# Side-chain replacements in a minibinder against an ImmA/IrrE family metallo-endopeptidase

A tryptophan at the end of a short N-terminal strand marks the binding site on this target, an ImmA/IrrE family metallo-endopeptidase from Micrococcales. An 80-residue minibinder directed at the site was altered one replacement per round, and each variant was compared with the parent sequence, meaning the best design up to that point. All structures and binding outcomes were computed, with no measurement behind them.

Target sequence: MTGTYLHWRSDLPPYLLGATDGERIWMRSDLSQVERRCVLAHELAHLEHGHSTCQPGPVEDAVDRYAARYLLPDPRVIADALVWAGMRFDEAADVLWVTERLLRVRLDPSHLHPAELAIIRERVAAADFTA

Starting binder: VLTPEEYREQLEAIEDEIIEERRRRQREEGMGGLGADTVFLSPEELRALLIISRDISQYTPSNAAAHLERARALFRRVYR

Predicted starting complex, target first:
Amino acid sequence: MTGTYLHWRSDLPPYLLGATDGERIWMRSDLSQVERRCVLAHELAHLEHGHSTCQPGPVEDAVDRYAARYLLPDPRVIADALVWAGMRFDEAADVLWVTERLLRVRLDPSHLHPAELAIIRERVAAADFTA
Amino acid sequence: VLTPEEYREQLEAIEDEIIEERRRRQREEGMGGLGADTVFLSPEELRALLIISRDISQYTPSNAAAHLERARALFRRVYR
């Protein structure tokens, strides 16, 4: 991955939090801290996969999954956040420093590895027995 | 020695401070700078920016100061 120019914009369309053309990244200047991290991970994933134009929905979903795994690689960290938050995803996402949407992408059962699921289930179950 | 929670709070405070300085500067300069603020980031800086947000799982008390200083320098480049 080569270096890139990052453009902070206040004039992007309301539906667009970030964009890339395969060489540069544009991001909305009014994003929250958490949104900036998630959007940057998403746009960098596009660059790493060689995307230079708008991508279809399934490709965008795959990019979301890639970004979510990059920011939340360790299922043990996720499990501990869920235990702390009493399984409330908004509070767990806040502790993990990602958007709730990205956390839900990371934990989508359709794409969660069985070993990761087992780790999460074990840590959550252990906490329930002590509570 | 910082707890993981205290470490994250300091990272958030550092980022917020730098962003607020940038916003204040933009307001003082008026609409002439509206919509464009550009910084070149090396591959290492891009990677570091992403890693900072997930490094809480790799945090130890012995490396907290180094991580905070790296984050401060990076945020100053990103939000200048």

In the starting model, binder D37, V39 and L41 formed backbone hydrogen bonds with target W8, L6 and T4. The binder's second helix lay against target R37, L40, L44 and Y70, while its first helix met Q33, R36 and W97.

## Round 1: L46F

The predicted consequence of L46F was weakened binding. In the binder's second helix, leucine had nestled against target M1, T4 and L44, whereas the phenylalanine variant could not be placed reliably on the target. A larger, rigid ring may not fit between the target's N-terminal segment and its helix. Leucine was retained.

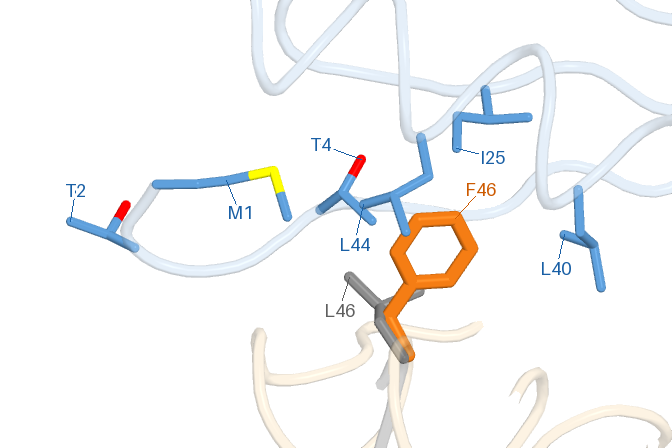
L46F near target M1, T4 and L44, with the old side chain in gray, the new one in orange and target residues in blue. Each close-up shows one of several predicted models, with close polar atoms joined by dashes; the description keeps to bonds found in a majority of the models.

## Round 2: R23F

For R23F, the computed verdict on binding was neutral. This first-helix arginine had only grazed target S29. Phenylalanine rested against both S29 and W8, but binder V78 lost its packing on W8, so one contact may simply have been traded for another. The replacement was not kept.

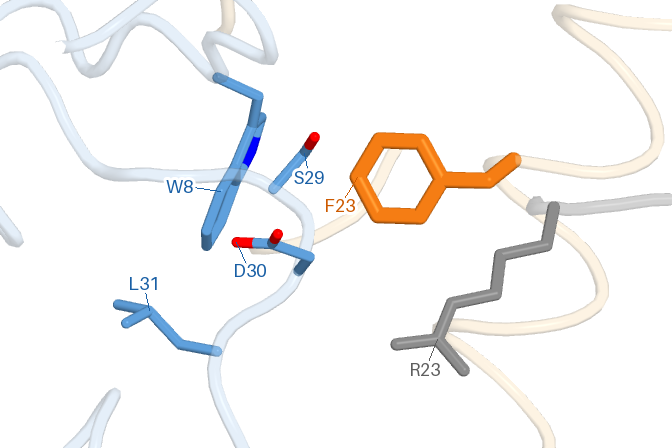
R23F beside target W8 and S29.

## Round 3: T38Q

As a variant of the parent sequence, T38Q was predicted to bind equally well. On the binder's strand, threonine had packed against target Y5 and H7 and hydrogen-bonded to H7. Glutamine preserved the packing without the bond, which suggested that the bond contributed little. Threonine stayed.

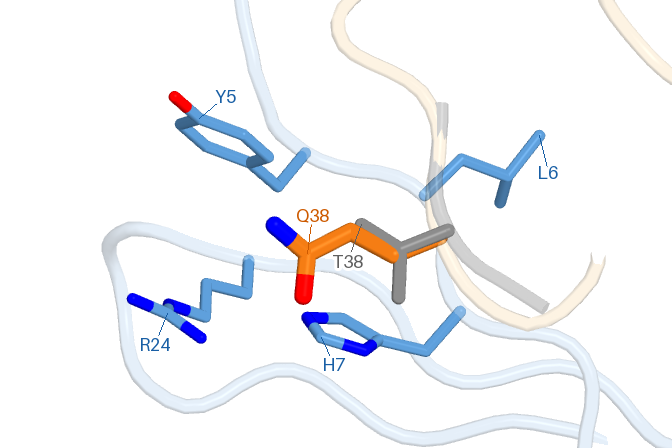
T38Q with target Y5, L6 and H7.

## Round 4: D16E

With D16E, modelled binding was unchanged relative to the parent sequence. Lengthening this first-helix acid by one methylene removed its hydrogen bond to target Q33 and left a marginal contact with R36. The bond appeared dispensable, but glutamate offered no advantage and was set aside.

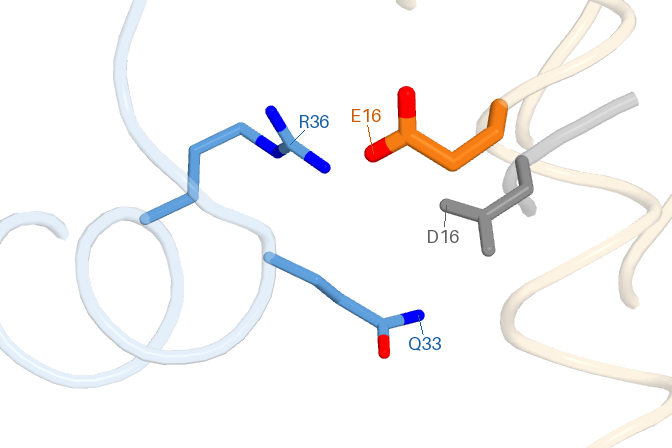
D16E near target Q33 and R36.

## Round 5: Y79W

Adding Y79W to the binder was expected to make no difference to binding. In the third helix, both aromatic residues lay against target W8 and R36. Tryptophan gave up tyrosine's hydrogen bond to R36, and binder R22 no longer packed on W8. The shared aromatic contact may have sufficed, and tyrosine remained.

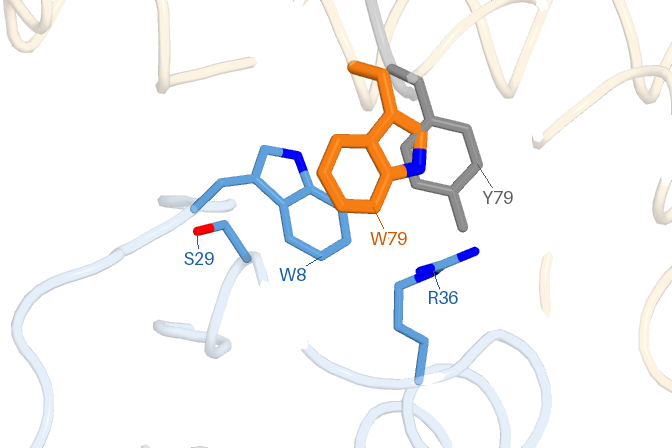
Y79W alongside target W8, S29 and R36.

## Round 6: D37L

The computed consequence of D37L was preserved binding. This loop residue kept both its packing and its backbone hydrogen bond with target W8, consistent with a pairing that depends little on the side chain. Binder R22 and V78 each lost an interaction with W8, and Y79 its packing on target R36, at no evident cost. Leucine was not adopted.

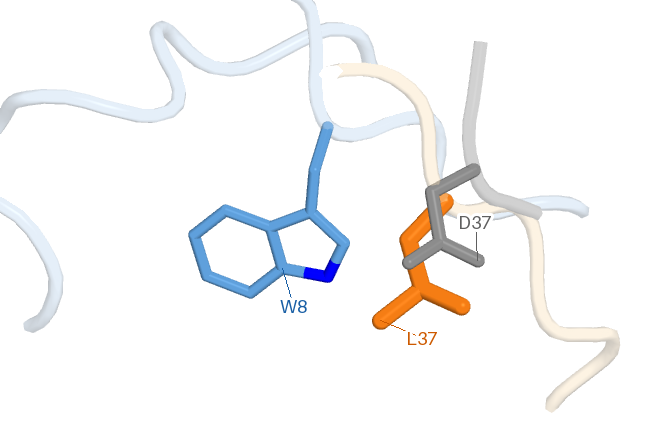
D37L next to target W8.

## Round 7: S53Y

The predicted verdict on S53Y was neutral. Serine in the second helix had touched target R37. Tyrosine kept that contact, reached L40 as well and showed a backbone hydrogen bond to R37. There was apparently room for a ring, but filling it brought no benefit, so serine was retained.

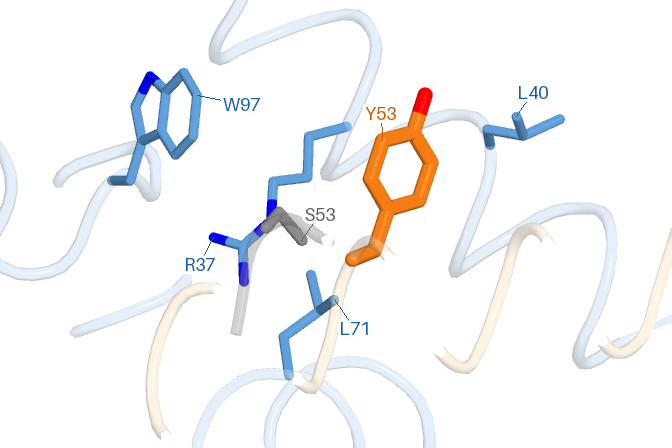
S53Y among target R37, L40, L71 and W97.

## Round 8: R8M

The R8M variant was modelled as no more or less effective than the parent sequence. From the first helix, arginine had formed a salt bridge with target D94, hydrogen-bonded to the backbone of D94 and V95, and leaned on W97. Methionine kept only the W97 contact. The polar interactions may have been worth little in competition with water. The parent sequence stood.

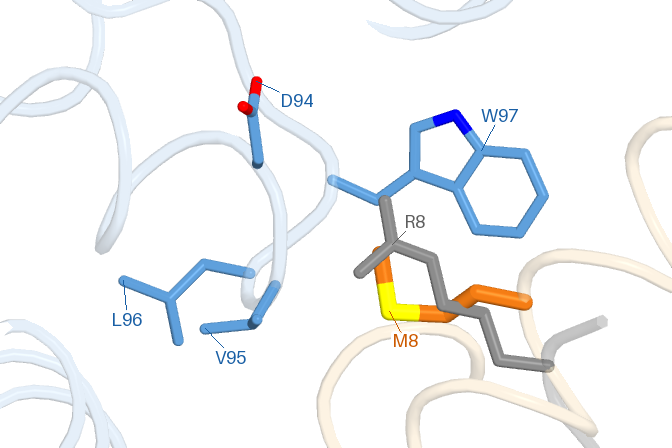
R8M with target D94, V95 and W97.

## Round 9: L50Y

Introducing L50Y was predicted to make binding weaker. This second-helix leucine had sat against target L44 and Y70, and with tyrosine no dependable model of the complex emerged. A plausible explanation is that a snug, nonpolar site could accommodate neither the ring's bulk nor its hydroxyl. The replacement was rejected.

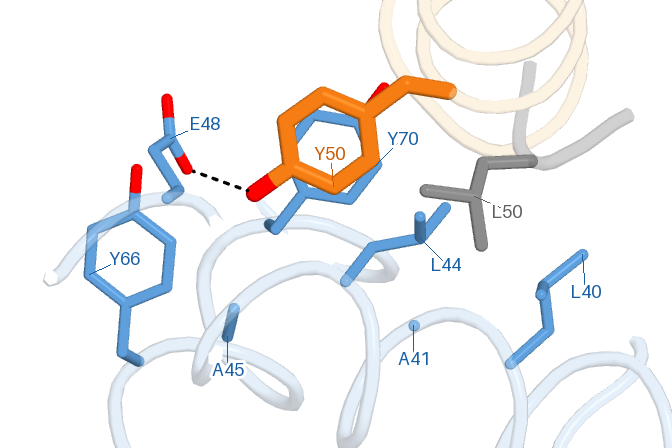
L50Y near target A41, L44 and Y70.

## Round 10: G35L

For G35L, the binding prediction was unchanged from the parent sequence. Neither glycine nor leucine made a lasting contact with the target from this loop, so the added hydrophobic surface had no partner. Binder R22 lost its packing on target W8 without apparent penalty. Glycine stayed.

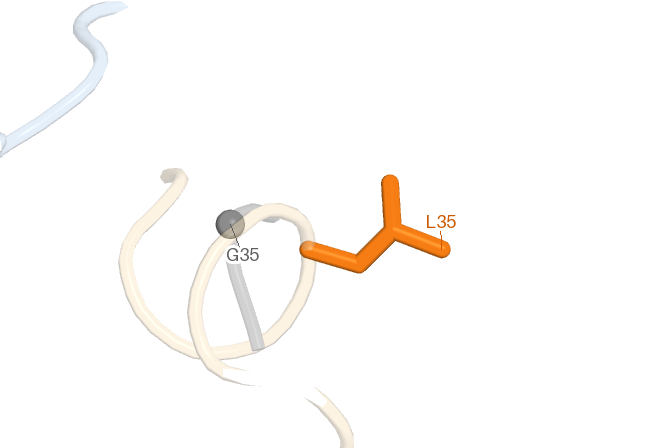
G35L, with the old binder superimposed on the new pose and no target residue near enough to draw.

## Round 11: L49F

In the prediction, L49F preserved binding. Both side chains met target L40 from the second helix, although binder V39 lost its packing on target L6. Unlike positions 46 and 50, this one tolerated an aromatic ring, perhaps because it was less enclosed. The replacement was not carried forward.

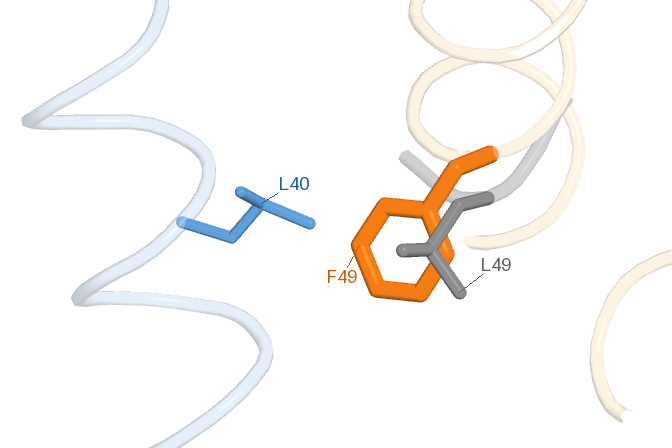
L49F beside target L40.

## Round 12: S57M

The modelled verdict on S57M was neutral. Serine, late in the second helix, had scarcely reached target V77. Methionine extended to both V77 and V95, and binder R8 gained packing on target D94. These additions may have been too peripheral to matter, and serine was kept.

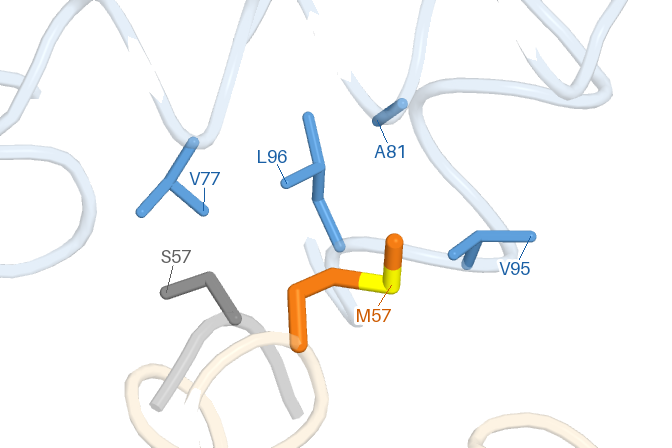
S57M near target V77 and V95, with the old binder superimposed on the new pose.

## Round 13: S53M

Compared with the parent sequence, S53M gave an equally effective binder by computation. Methionine extended serine's contact with target R37 to L40 and A41, while binder R8 lost its hydrogen bond to the backbone of target D94. Neither a flexible chain nor the earlier ring had profited from the space here, so serine again remained.

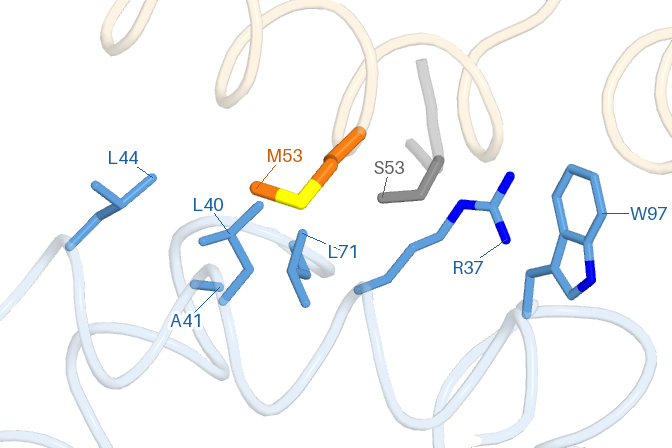
S53M among target R37, L40 and A41.

## Round 14: T38Y

Predicted binding with T38Y was level with that of the parent sequence. Like glutamine, tyrosine lay across target Y5 and H7 without threonine's hydrogen bond. Elsewhere, binder D16 gained a salt bridge to target R36 and binder R23 a hydrogen bond to the backbone of target S29, while binder R22 and V78 lost their interactions with target W8. Gains and losses may have cancelled, and the variant was set aside.

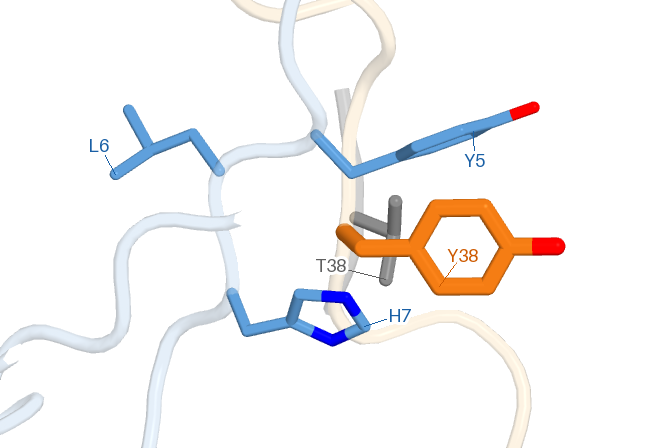
T38Y with target Y5, L6 and H7.

## Round 15: G35A

Adding G35A was expected to leave binding no different. Alanine, like glycine and leucine, found no stable partner on the target from this loop position. Binder R54 lost its contact with target P73, with no discernible effect. The starting design was still the parent sequence.

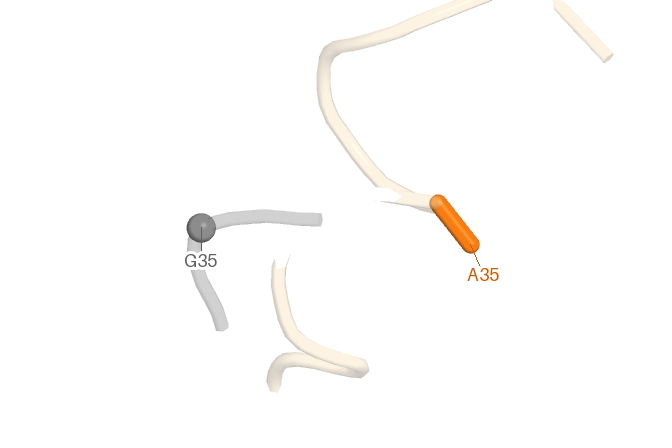
G35A, with the old binder overlaid on the new pose and no target residue within drawing range.

## Round 16: R47A

The predicted consequence of R47A was greatly strengthened binding. Direct contacts did not explain this, since neither residue at this second-helix position engaged the target steadily. Elsewhere, binder I19 and V39 gained packing on target W8, and binder L34 on target Y5. Binder E15 lost its packing on target Q33 and its salt bridge with R36, and binder R8 lost its bond to the backbone of target D94.

Alanine favors helices, and removing a long, charged side chain beside L46 and L50 may have helped the binder settle onto the target, although this remains an inference. R47A became part of the parent sequence.

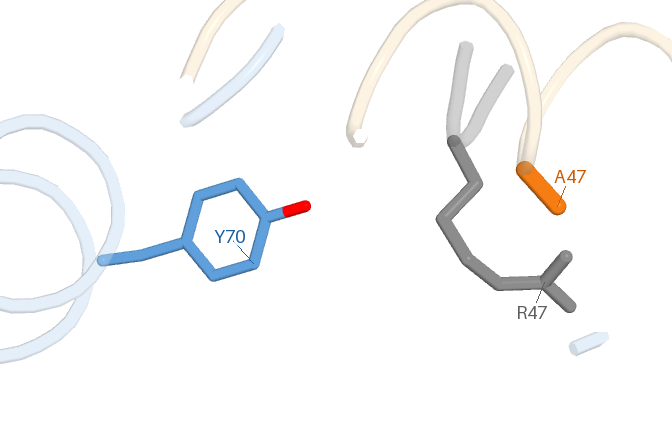
R47A near target Y70.

## Round 17: F40L

For F40L, made on the R47A background, the computed verdict was unfavorable. Leucine on the binder's strand touched the same target residues as phenylalanine, namely G3, T4 and Y5. However, binder P43 lost its packing on G3, and binder L46 on M1 and G3. The broad, flat ring may have held the target's N-terminus in place for these neighbors. Phenylalanine was retained.

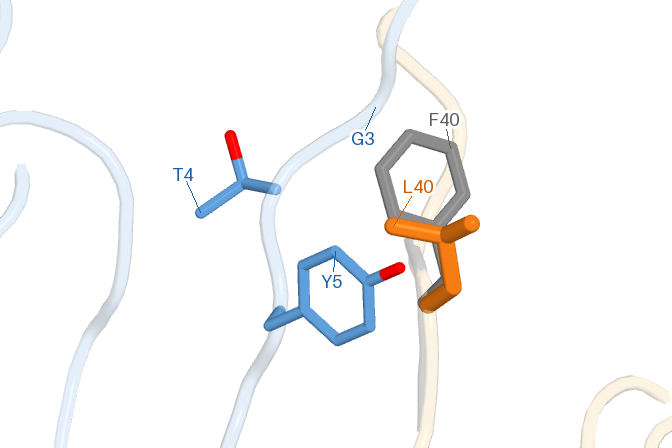
F40L alongside target G3, T4 and Y5.

## Round 18: E15W

As a variant of the parent sequence, E15W was predicted to be a stronger binder. After R47A, this first-helix glutamate had only brushed target Q33 and R37. Tryptophan packed against target R36 and L40, and binder E12 gained a salt bridge to R36. An indole can cover both a leucine and the long side chain of an arginine, so an underused charge was probably exchanged for useful packing. E15W was carried forward.

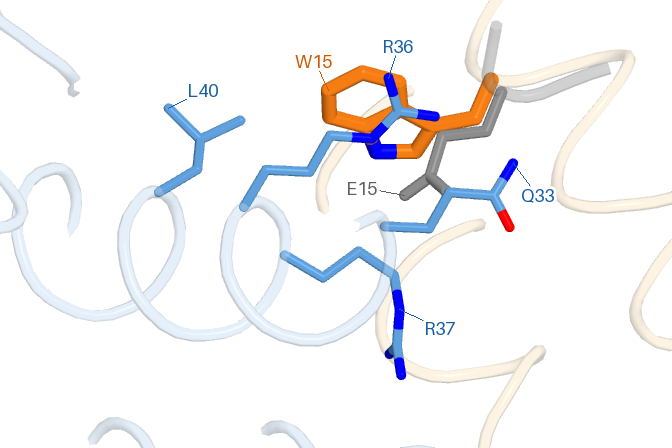
E15W among target Q33, R36, R37 and L40.

## The R47A/E15W design

The best design overall carried R47A/E15W. It was predicted to bind far better than the starting binder, and its interface was modelled with confidence.

Final binder: VLTPEEYREQLEAIWDEIIEERRRRQREEGMGGLGADTVFLSPEELAALLIISRDISQYTPSNAAAHLERARALFRRVYR

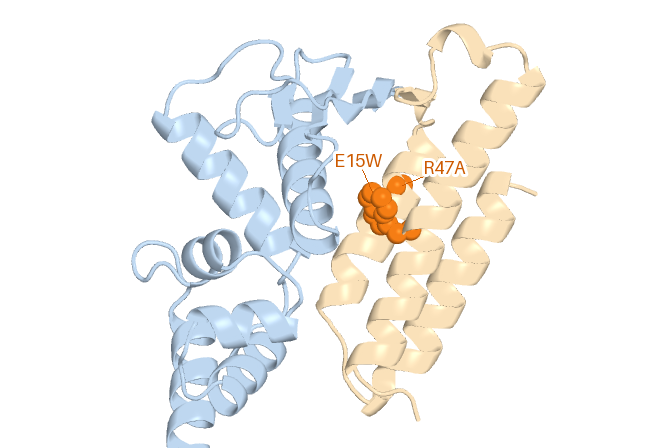
The final complex, with the target in pale blue, the binder in pale orange and the R47A/E15W side chains as orange spheres.

## What this target wants from a binder

The predictions favored a binder that pairs with the target's N-terminal strand and lays hydrophobic side chains on the adjacent helices. The backbones of binder residues 37, 39 and 41 supplied the pairing, and phenylalanine at 40 served better than leucine against target G3, T4 and Y5. Leucines at binder positions 46 and 50 suited the surface around target L44. Alanine was strongly preferred to arginine at 47, despite making no steady contact. With that alanine present, tryptophan was favored at 15, over target R36 and L40, while binder E12 and D16 formed salt bridges with R36.

The replacements to avoid, according to the models, were phenylalanine at 46, tyrosine at 50 and leucine at 40. Larger side chains at binder positions 35, 49, 53 and 57 brought no predicted gain, even where they added contacts, and the side-chain hydrogen bonds at 8, 16, 38 and 79 could each be lost from the starting design without predicted harm.